# Designing a minibinder against interleukin 24

The target is rodent interleukin 24: MLRELAQRSPHRKNQPLSNSGLQHHFRTAEAPVRSWTQMSSKLQTLSCLSLILLVWNQVPGLQGHEFRFGPCRVEGVVLSELWEAFSAMKSTVQTQDDITSVRLLKSQVLHNVSDAESCYLVHSLLKFYLNTVFKNYPSKVAKFKISKSFSTLANNFFVIVSKLHPSKDKDMLSISESAHRRFLLFCKAFKQMDTEAALVKAFGEVDILLTWMQNFYHL

The starting binder is: GRPFTKEEFERMKQIIKQFIREVRDGVELPDERADGIVRAINELHEQGVSLEEIDEGLDELHKAYKGKSEDEIQEYNYKLRMKVLN

The predicted pose of the binder on its target:
């Protein structure tokens, strides 16, 4: 079926260099590209396609609600589903956090975030949760990783991230940098803790994250 | 890859509509939803994913989703994403 399209727009791999089969991956001058994208391209393609299908396959008549992070609009995610999913795990995750004197999502990270900053900040925070917190959550407390609630939470974070398109215009650079400085405060706090303790604490702070995101949710 | 031509866009749209019809028991995907999916696939193609890779991916997802409940599909998608993050 797609073979006819491929013949009209053939994507040919360049001929190998004269050296051995070792080829340096040439990135299209994009921002920081992670090495795993080169090793898992088939899995990444499959994951991207599954996400595309998930994002657009939701029933539109039930989605009168959306997040608006300044110019970034995210439809098709139901905030109450996020809360229901986290609430099912909340007491278990939060009782495992022994360090009550520390908070990663401090007011300096989330307080007085402008609408313009919010799209950059939420994008960075949600990517961190997906790529670090949910991915590396400790296995001895990890029965949630295969639960419906954990799957629901993680998949909806993927949907939000996939629909966020923070502007790369030069006029937005100072706002992007301001949001990045806020994100770095969160990262610094995370790195100052033992990694396992930080992962447990960060997961427990999903209620703080959802509370802040709710300010951008419109009926 | 280059952006889809109008002809390629319409062919991909019909592929996606049929995919959804088969996976979701005859659900007819509204045209605006199909357009959104095809635009996102076109962006993926522009980033370097070949049409052959897209076709193979859609075939694999079709096998994984056909006959499955929404909960089963959601769990499959979660496991897939976790493999990508490893």
């Amino acid at each position: 079926m797609l073979r006819e399209l491929a013949q009209r727009s053939p994507h040919r791999k360049n001929q190998p260099l004269s050296n051995s089969g070792l080829q340096h991956h040439f990135r299209t001058a994009e921002a920081p590209v992670r090495s795993w994208t080169q090793m898992s391209s088939k899995l990444q393609t499959l994951s991207c396609l599954s996400l595309i299908l998930l994002v657009w396959n939701q029933v539109p008549g039930l989605q009168g609600h959306e997040f608006r992070f300044g110019p970034c609009r995210v439809e098709g995610v139901v905030l109450s589903e996020l809360w229901e999913a986290f609430s099912a795990m909340k007491s278990t995750v939060q009782t495992q956090d022994d360090i009550t004197s520390v908070r990663l999502l401090k007011s300096q990270v989330l307080h007085n975030v402008s609408d313009a900053e919010s799209c950059y900040l939420v994008h960075s925070l949600l990517k961190f949760y997906l790529n670090t917190v949910f991915k590396n959550y400790p296995s001895k407390v990890a029965k949630f990783k295969i639960s419906k609630s954990f799957s629901t939470l993680a998949n909806n974070f993927f949907v939000i991230v996939s629909k966020l398109h923070p502007s790369k215009d030069k006029d937005m650079l100072s706002i992007s940098e301001s949001a990045h400085r806020r994100f770095l405060l969160f990262c610094k706090a995370f790195k100052q803790m033992d990694t396992e303790a930080a992962l447990v604490k960060a997961f427990g702070e999903v209620d703080i994250l959802l509370t802040w995101m709710q300010n951008f949710y419109h009926l | 890859g280059r952006p889809f031509t109008k002809e390629e866009f319409e062919r991909m749209k019909q592929i996606i509509k049929q995919f959804i019809r088969e996976v979701r028991d005859g659900v007819e995907l509204p045209d605006e939803r199909a357009d959104g999916i095809v635009r996102a696939i076109n962006e993926l193609h522009e980033q370097g994913v070949s049409l052959e890779e897209i076709d193979e991916g859609l075939d694999e997802l079709h096998k994984a989703y056909k006959g499955k409940s929404e909960d089963e599909i959601q769990e499959y998608n979660y496991k897939l994403r976790m493999k990508v993050l490893n």

Every structure and binding outcome here is a computer prediction, and none has been measured in an experiment.

## Design 1

Q: Would S50F with V84A hurt the starting binder's grip on the target?

A: No, predicted binding holds steady. Binder loop position 50 has no stable target contact as serine or phenylalanine. In helix 4, Ala84 rests against the target's Leu43 as valine did and, in a shifted pose, adds a backbone hydrogen bond to target Gln44. The starting binder remains the baseline, the best design so far, on which changes are made.

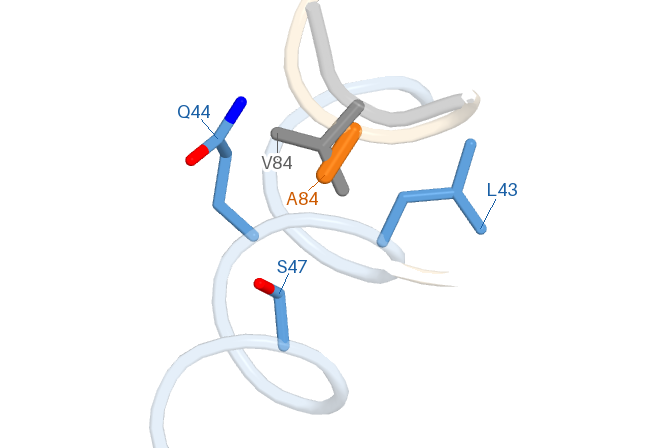
V84A beside target Leu43, Gln44 and Ser47, with the old binder laid onto the new pose, the old side chain gray, the new one orange and target residues blue. Dashes in these pictures mark polar contacts in a single prediction; the text counts only contacts that most of the models share.

## Design 2

Q: How does binding shift, if at all, with Y76D and M82F?

A: It is predicted to shift downward. In the baseline's helix 4, Tyr76 grazes target Leu46 and Met82 lies against target Lys135. The variant cannot be placed reliably, so contacts cannot tell us which change matters. Neither is kept.

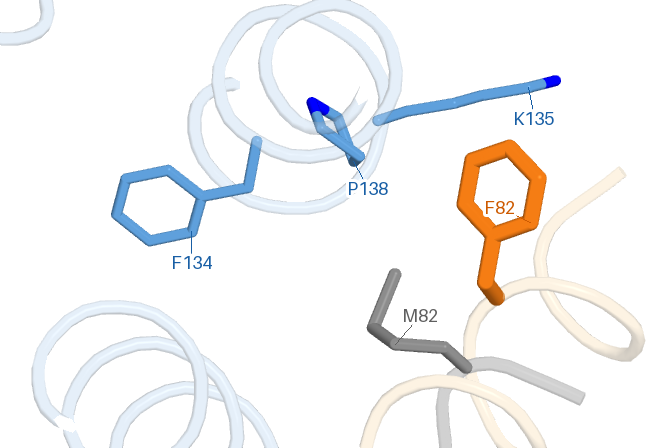
M82F near target Phe134, Lys135 and Pro138.

## Design 3

Q: Does the variant with R81H and V84T outperform the baseline?

A: Yes, its predicted binding is far stronger. In binder helix 4, Arg81 hydrogen-bonds to target Ser50 and Asn155. His81 bonds to target Ser47 and Ser50 instead, still lying against Leu51 and Phe158. Binder Thr84 retains valine's contact with target Leu43 and adds Gln44, while binder Gln74 gains a hydrogen bond to target Asn155.

A compact ring may fit this partly polar, partly greasy site better than a long, charged arginine, although neither change is tested alone. Both enter the baseline.

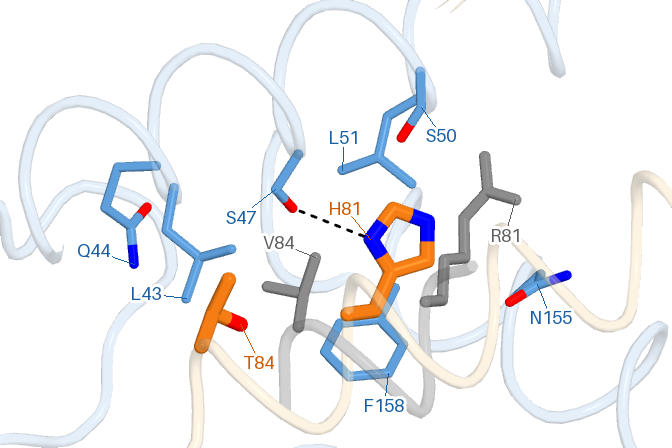
R81H and V84T among target Leu43, Gln44, Ser47, Ser50, Leu51 and Phe158.

## Design 4

Q: Is the version with E60L and H81M a better binder than the baseline?

A: No, they are predicted to be on par. In binder helix 3, Leu60 touches target Leu46 as glutamate did. Binder Met81 keeps histidine's packing against target Ser47, Leu51 and Phe158 but loses its hydrogen bonds. The pose moves, and binder Tyr65 now bonds to target Ser50, which may compensate. The baseline stands.

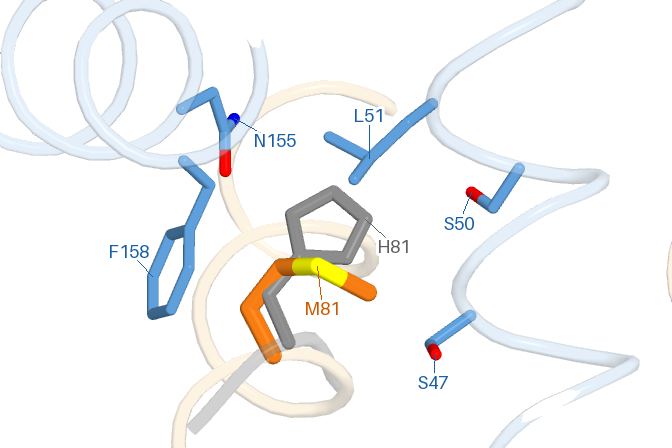
H81M with target Ser47, Ser50, Leu51 and Phe158.

## Design 5

Q: True or false: E52D with Y78K makes the binder weaker.

A: True, predicted binding becomes much weaker. Binder Glu52, in helix 3, has no lasting target contact. Binder Tyr78, in helix 4, nestles against target Phe150, Ser151 and Ala154 and hydrogen-bonds to the backbone of target Phe134. No dependable pose emerges for the variant, but trading that ring for a flexible, charged chain is the likelier cause. Both changes are dropped.

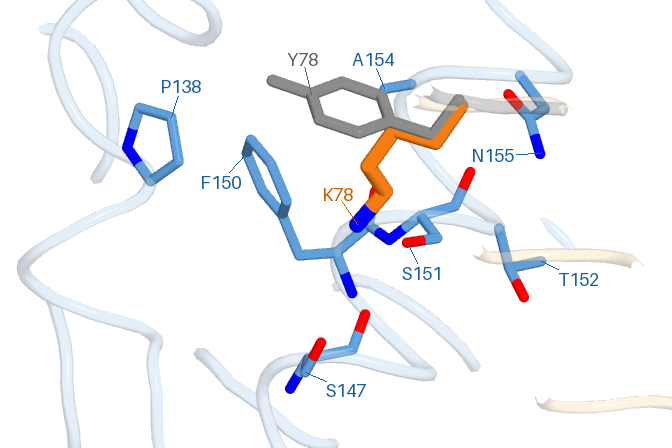
Y78K laid onto the earlier design's pose, near target Phe150, Ser151 and Ala154.

## Design 6

Q: Is the variant with R33D and V49N stronger or weaker than the baseline?

A: Neither, its computed binding is about the same. In binder helix 2, Arg33 hydrogen-bonds to the target backbone at Asn57 and Val59, whereas the shorter Asp33 only brushes that region. Binder loop residue Asn49 keeps valine's contact with target Thr45 and adds a hydrogen bond to it. Loss and gain may cancel in the shifted pose, or both may be minor. Neither change is kept.

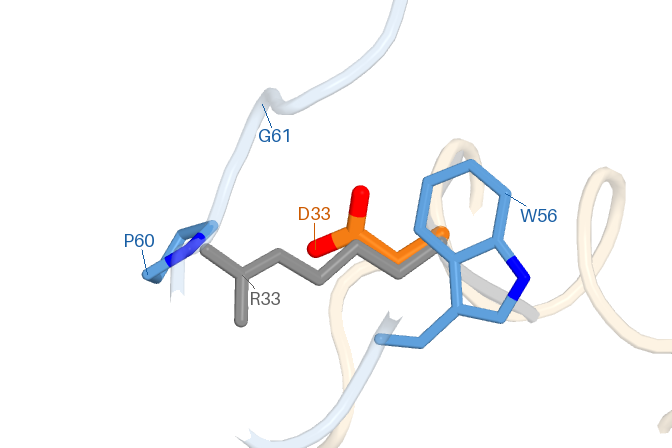
R33D near target Trp56, Pro60 and Gly61, with the old binder laid onto the new pose.

## Design 7

Q: Would N77W with N86D hurt the binder's grip?

A: Yes, it is predicted to weaken greatly. Binder Asn77, in helix 4, lightly touches target Ser50, Leu54 and Asn155, while Trp77 presses on that leucine. At the binder's tip, Asp86 loses asparagine's faint contact with target Lys135. The pose shifts and binder Gln74 trades a hydrogen bond to target Asn155 for one to Thr152. The bulky tryptophan may displace the helix, though the new charge could also contribute. The baseline stays.

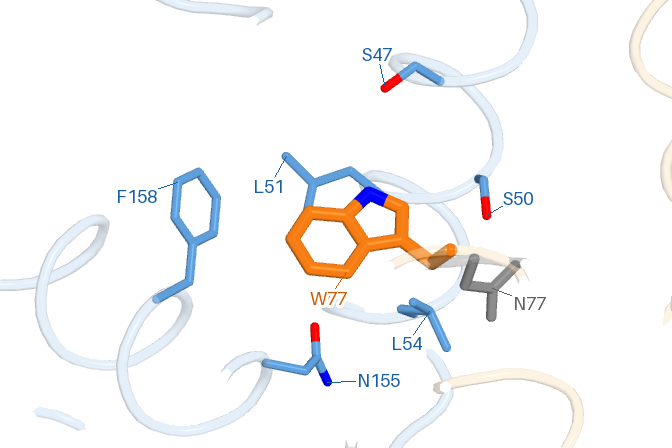
N77W beside target Ser50, Leu54 and Asn155.

## Design 8

Q: Which way does binding move, if at all, with F19V and D71L?

A: Modelled binding moves downward. In binder helix 1, Phe19 reaches target Leu53, but the smaller valine finds no regular partner. In binder helix 4, Leu71 still touches target Lys148 but cannot form aspartate's salt bridge to it. Either loss could matter, and the altered pose also costs binder Gln74 a hydrogen bond to target Asn155. Both changes are discarded.

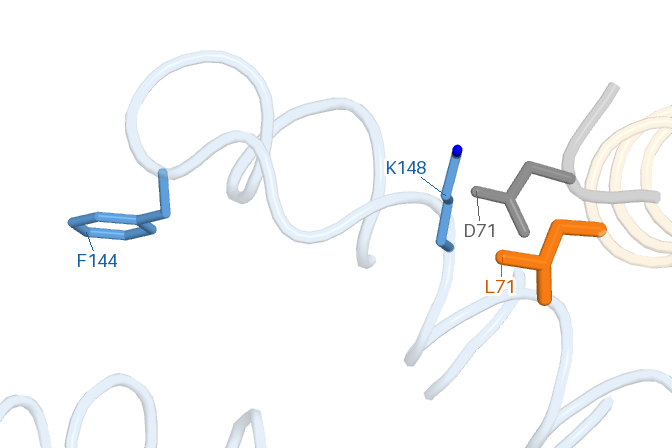
D71L with target Phe144 and Lys148.

## Design 9

Q: Does the variant with A40Y and H62P outperform the baseline?

A: No, it is predicted to underperform by a wide margin. In binder helix 2, Tyr40 keeps alanine's contact with target Ile52 and also reaches the target's Lys163 and Glu75. Binder position 62 has no stable target contact before or after, so contacts at these sites do not explain the drop. Proline may distort helix 3, or tyrosine's bulk may force the accompanying shift in pose. Neither is kept.

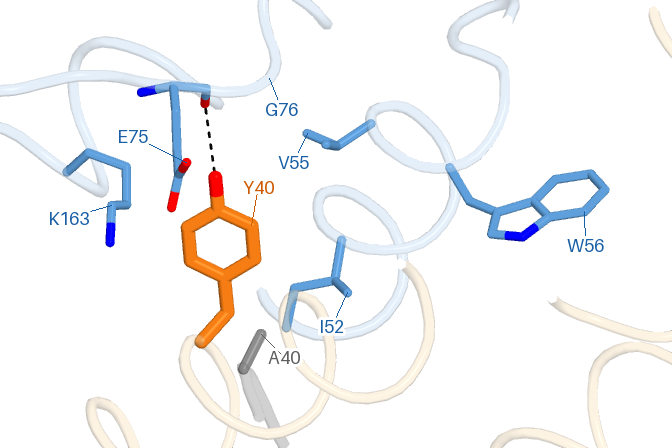
A40Y among target Ile52, Trp56, Glu75 and Lys163.

## Design 10

Q: Is the version with R2K and Y78D a better binder than the baseline?

A: No, it is predicted to be a far poorer one. R2K is a conservative swap at a binder loop position with no persistent target contact. Y78D replaces the ring lying on target Phe150, Ser151 and Ala154 with a short acid, which is costly to bury. That is the more plausible cause, though the variant has no reliable pose to inspect. The baseline is unchanged.

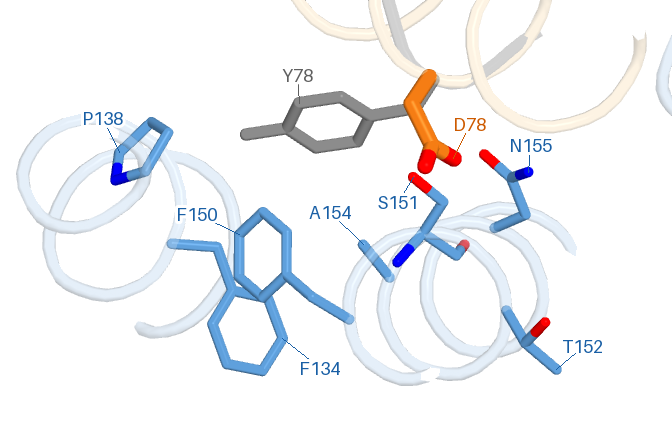
Y78D laid onto the earlier design's pose, near target Phe134, Phe150 and Ala154.

## Design 11

Q: True or false: L85I makes the binder weaker.

A: False; predicted binding barely shifts. In the binder's tail, leucine and isoleucine both sit against target Leu130, Asn131 and Phe158. The patch seems to accept either branching of an equally large hydrophobic side chain. The baseline keeps Leu85.

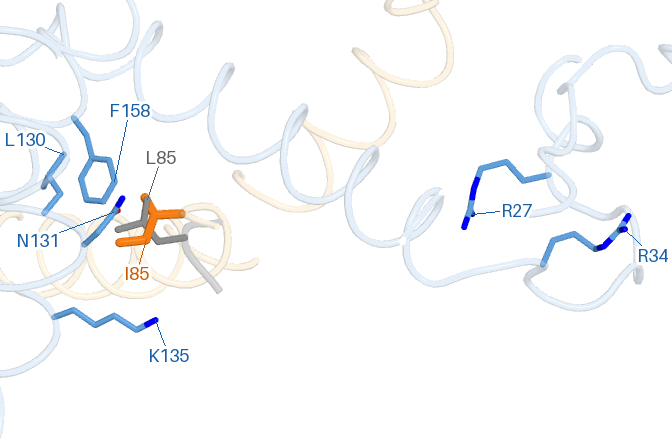
L85I beside target Leu130, Asn131 and Phe158.

## Design 12

Q: Is the Q74Y variant stronger or weaker than the baseline?

A: Much weaker, by prediction. In binder helix 4, the Gln74 side chain hydrogen-bonds to target Gln58 and Asn155. Tyrosine keeps the backbone bond to target Asn155 but exchanges the side-chain bonds for packing against target Leu54, Ser151 and Thr152. This single change suggests that a well-placed amide is worth more here than added surface, even with a new salt bridge from binder Glu70 to target Lys148. Gln74 stays.

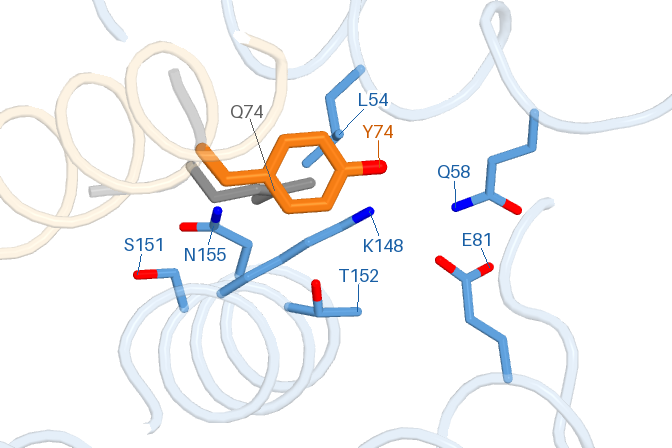
Q74Y among target Leu54, Gln58, Ser151, Thr152 and Asn155.

## Design 13

Q: Would R24I with V49F hurt the binder's grip?

A: No, it is predicted to improve. Both positions lie in binder loops. Ile24 gives up arginine's hydrogen bond to target Asn57 and leans on target Trp56. Phe49 covers target Gln44 and Thr45, where valine reached only the threonine. As the pose adjusts, binder Glu53 hydrogen-bonds to target Ser41, and binder Glu60 forms a salt bridge with target Lys42.

Burying more nonpolar surface may explain the gain, but the credit cannot be divided. Both changes join the baseline.

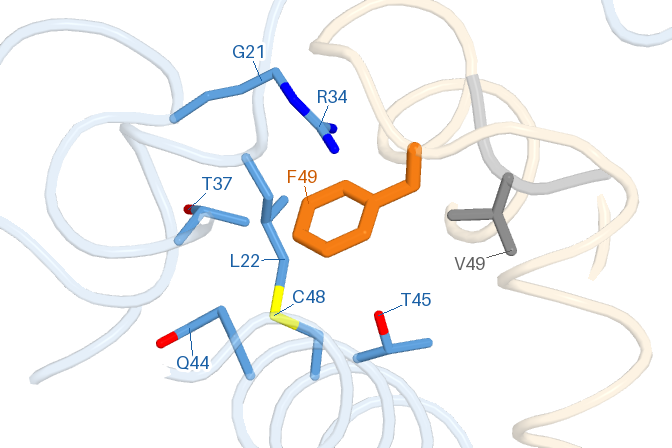
V49F near target Gln44, Thr45 and Cys48.

## Design 14

Q: How does binding shift, if at all, with F19Q?

A: Computed binding shifts downward. Binder Phe19, in helix 1, now lies against target Leu2 and Leu53, and polar glutamine holds on to neither. The pose moves, and binder Ile20 and Ile24 both lose target Trp56. The ring therefore seems to support a wider hydrophobic patch, consistent with valine's lost contact in design 8. Phe19 is retained.

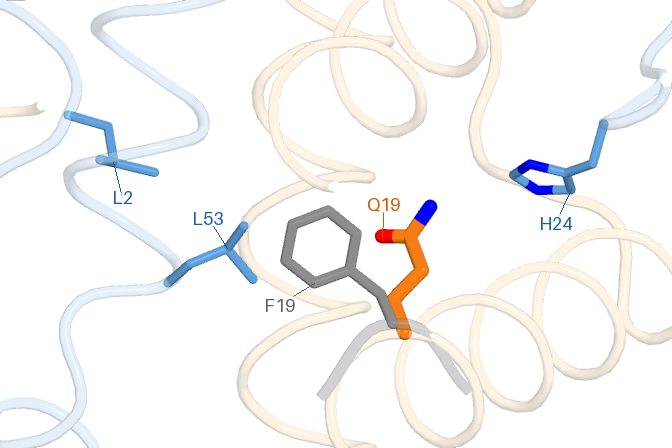
F19Q with target Leu2, His24 and Leu53.

## Design 15

Q: Does the M82R variant outperform the baseline?

A: Yes, it is predicted to bind better. In binder helix 4, Met82 rests on target Lys135 and Phe158. Arginine instead hydrogen-bonds to that lysine's backbone, and in the shifted pose binder Leu85 gains contact with the same lysine. A long hydrogen-bond donor can reach a backbone carbonyl even on a positively charged residue. That may be its advantage over methionine and the phenylalanine of design 2. M82R enters the baseline.

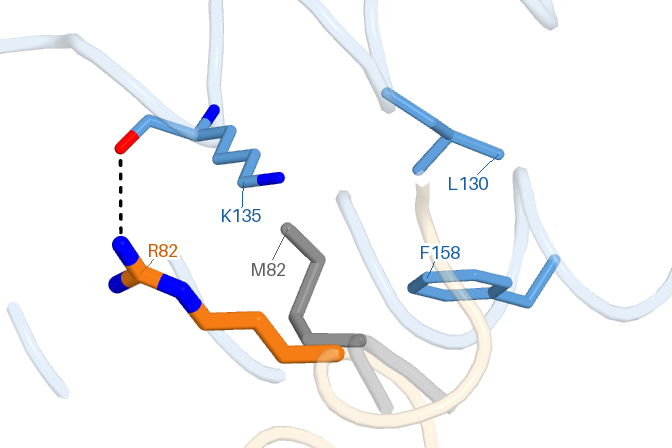
M82R beside target Leu130, Lys135 and Phe158.

## Design 16

Q: Is the Y78H version a better binder than the baseline?

A: No, its expected binding is far poorer. Binder Tyr78 spans target Phe150, Ser151, Ala154 and Phe158, and the histidine variant cannot be positioned with confidence. Its smaller, more polar ring probably covers this largely hydrophobic patch too poorly. Made alone, this change also supports tyrosine's loss as the cause in designs 5 and 10. Tyr78 stays.

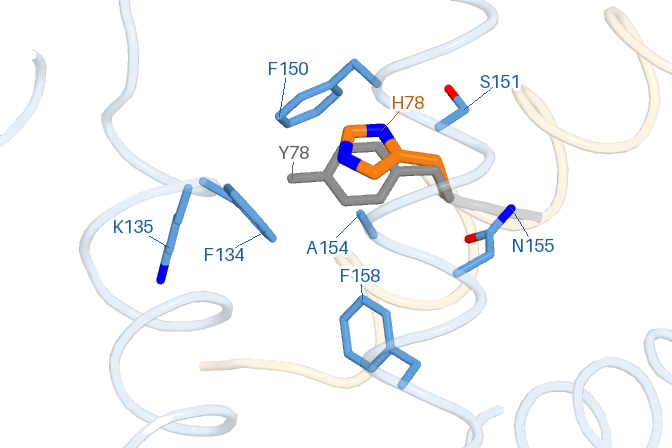
Y78H laid onto the earlier design's pose, near target Phe150, Ser151, Ala154 and Phe158.

## Design 17

Q: True or false: L61S makes the binder weaker.

A: True, it is predicted to become weaker. In binder helix 3, Leu61 fits against target Leu46, Leu49 and Ser50, while serine only skims target Leu46. The small polar side chain probably leaves this greasy surface underfilled. New contacts elsewhere, including a salt bridge from binder Asp55 to target Arg3, do not make up the difference. Leu61 is retained.

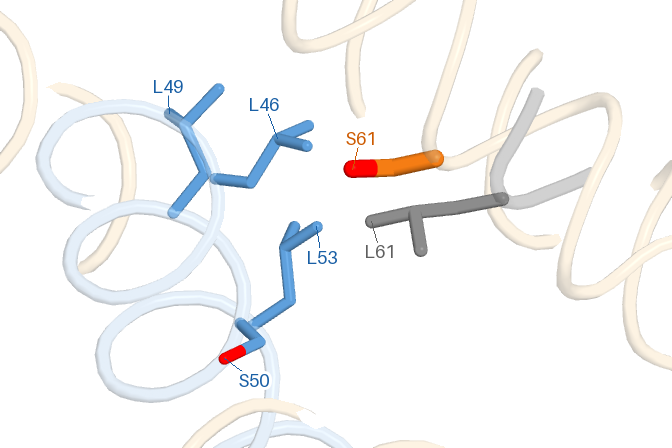
L61S among target Leu46, Leu49, Ser50 and Leu53.

## What this target wants

The best binder overall is design 15, which carries R24I, V49F, R81H, M82R and V84T. It is predicted to bind far better than the starting binder, and its interface is modelled with confidence.

Its sequence is: GRPFTKEEFERMKQIIKQFIREVIDGVELPDERADGIVRAINELHEQGFSLEEIDEGLDELHKAYKGKSEDEIQEYNYKLHRKTLN

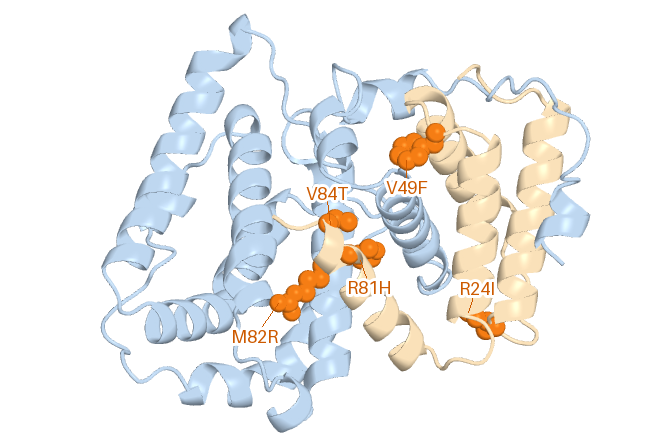
The whole final complex, with the target pale blue, the binder pale orange and side chains that differ from the start as orange spheres.

The predictions favor a binder anchored through helix 4. Single changes support tyrosine at 78 for the patch around target Phe150, glutamine at 74 for hydrogen bonding to target Asn155, and arginine at 82 for the backbone of target Lys135. Binder His81 and Thr84 are favored as a pair, though methionine at 81 performs similarly alongside E60L. Position 85 accepts leucine or isoleucine.

Along the target helix running from Leu46 to Trp56, the predictions favor large hydrophobic side chains, especially binder Phe19 and Leu61. Binder Ile24 and Phe49, supported only as a pair, extend that packing at either end.

The predictions argue against smaller polar or charged replacements at binder position 78, polar ones at 19 and 61, and tyrosine at 74. Paired changes suggest, less firmly, keeping the salt bridge from binder Asp71 to target Lys148 and avoiding bulky rings at 40 and 77 or proline within helix 3.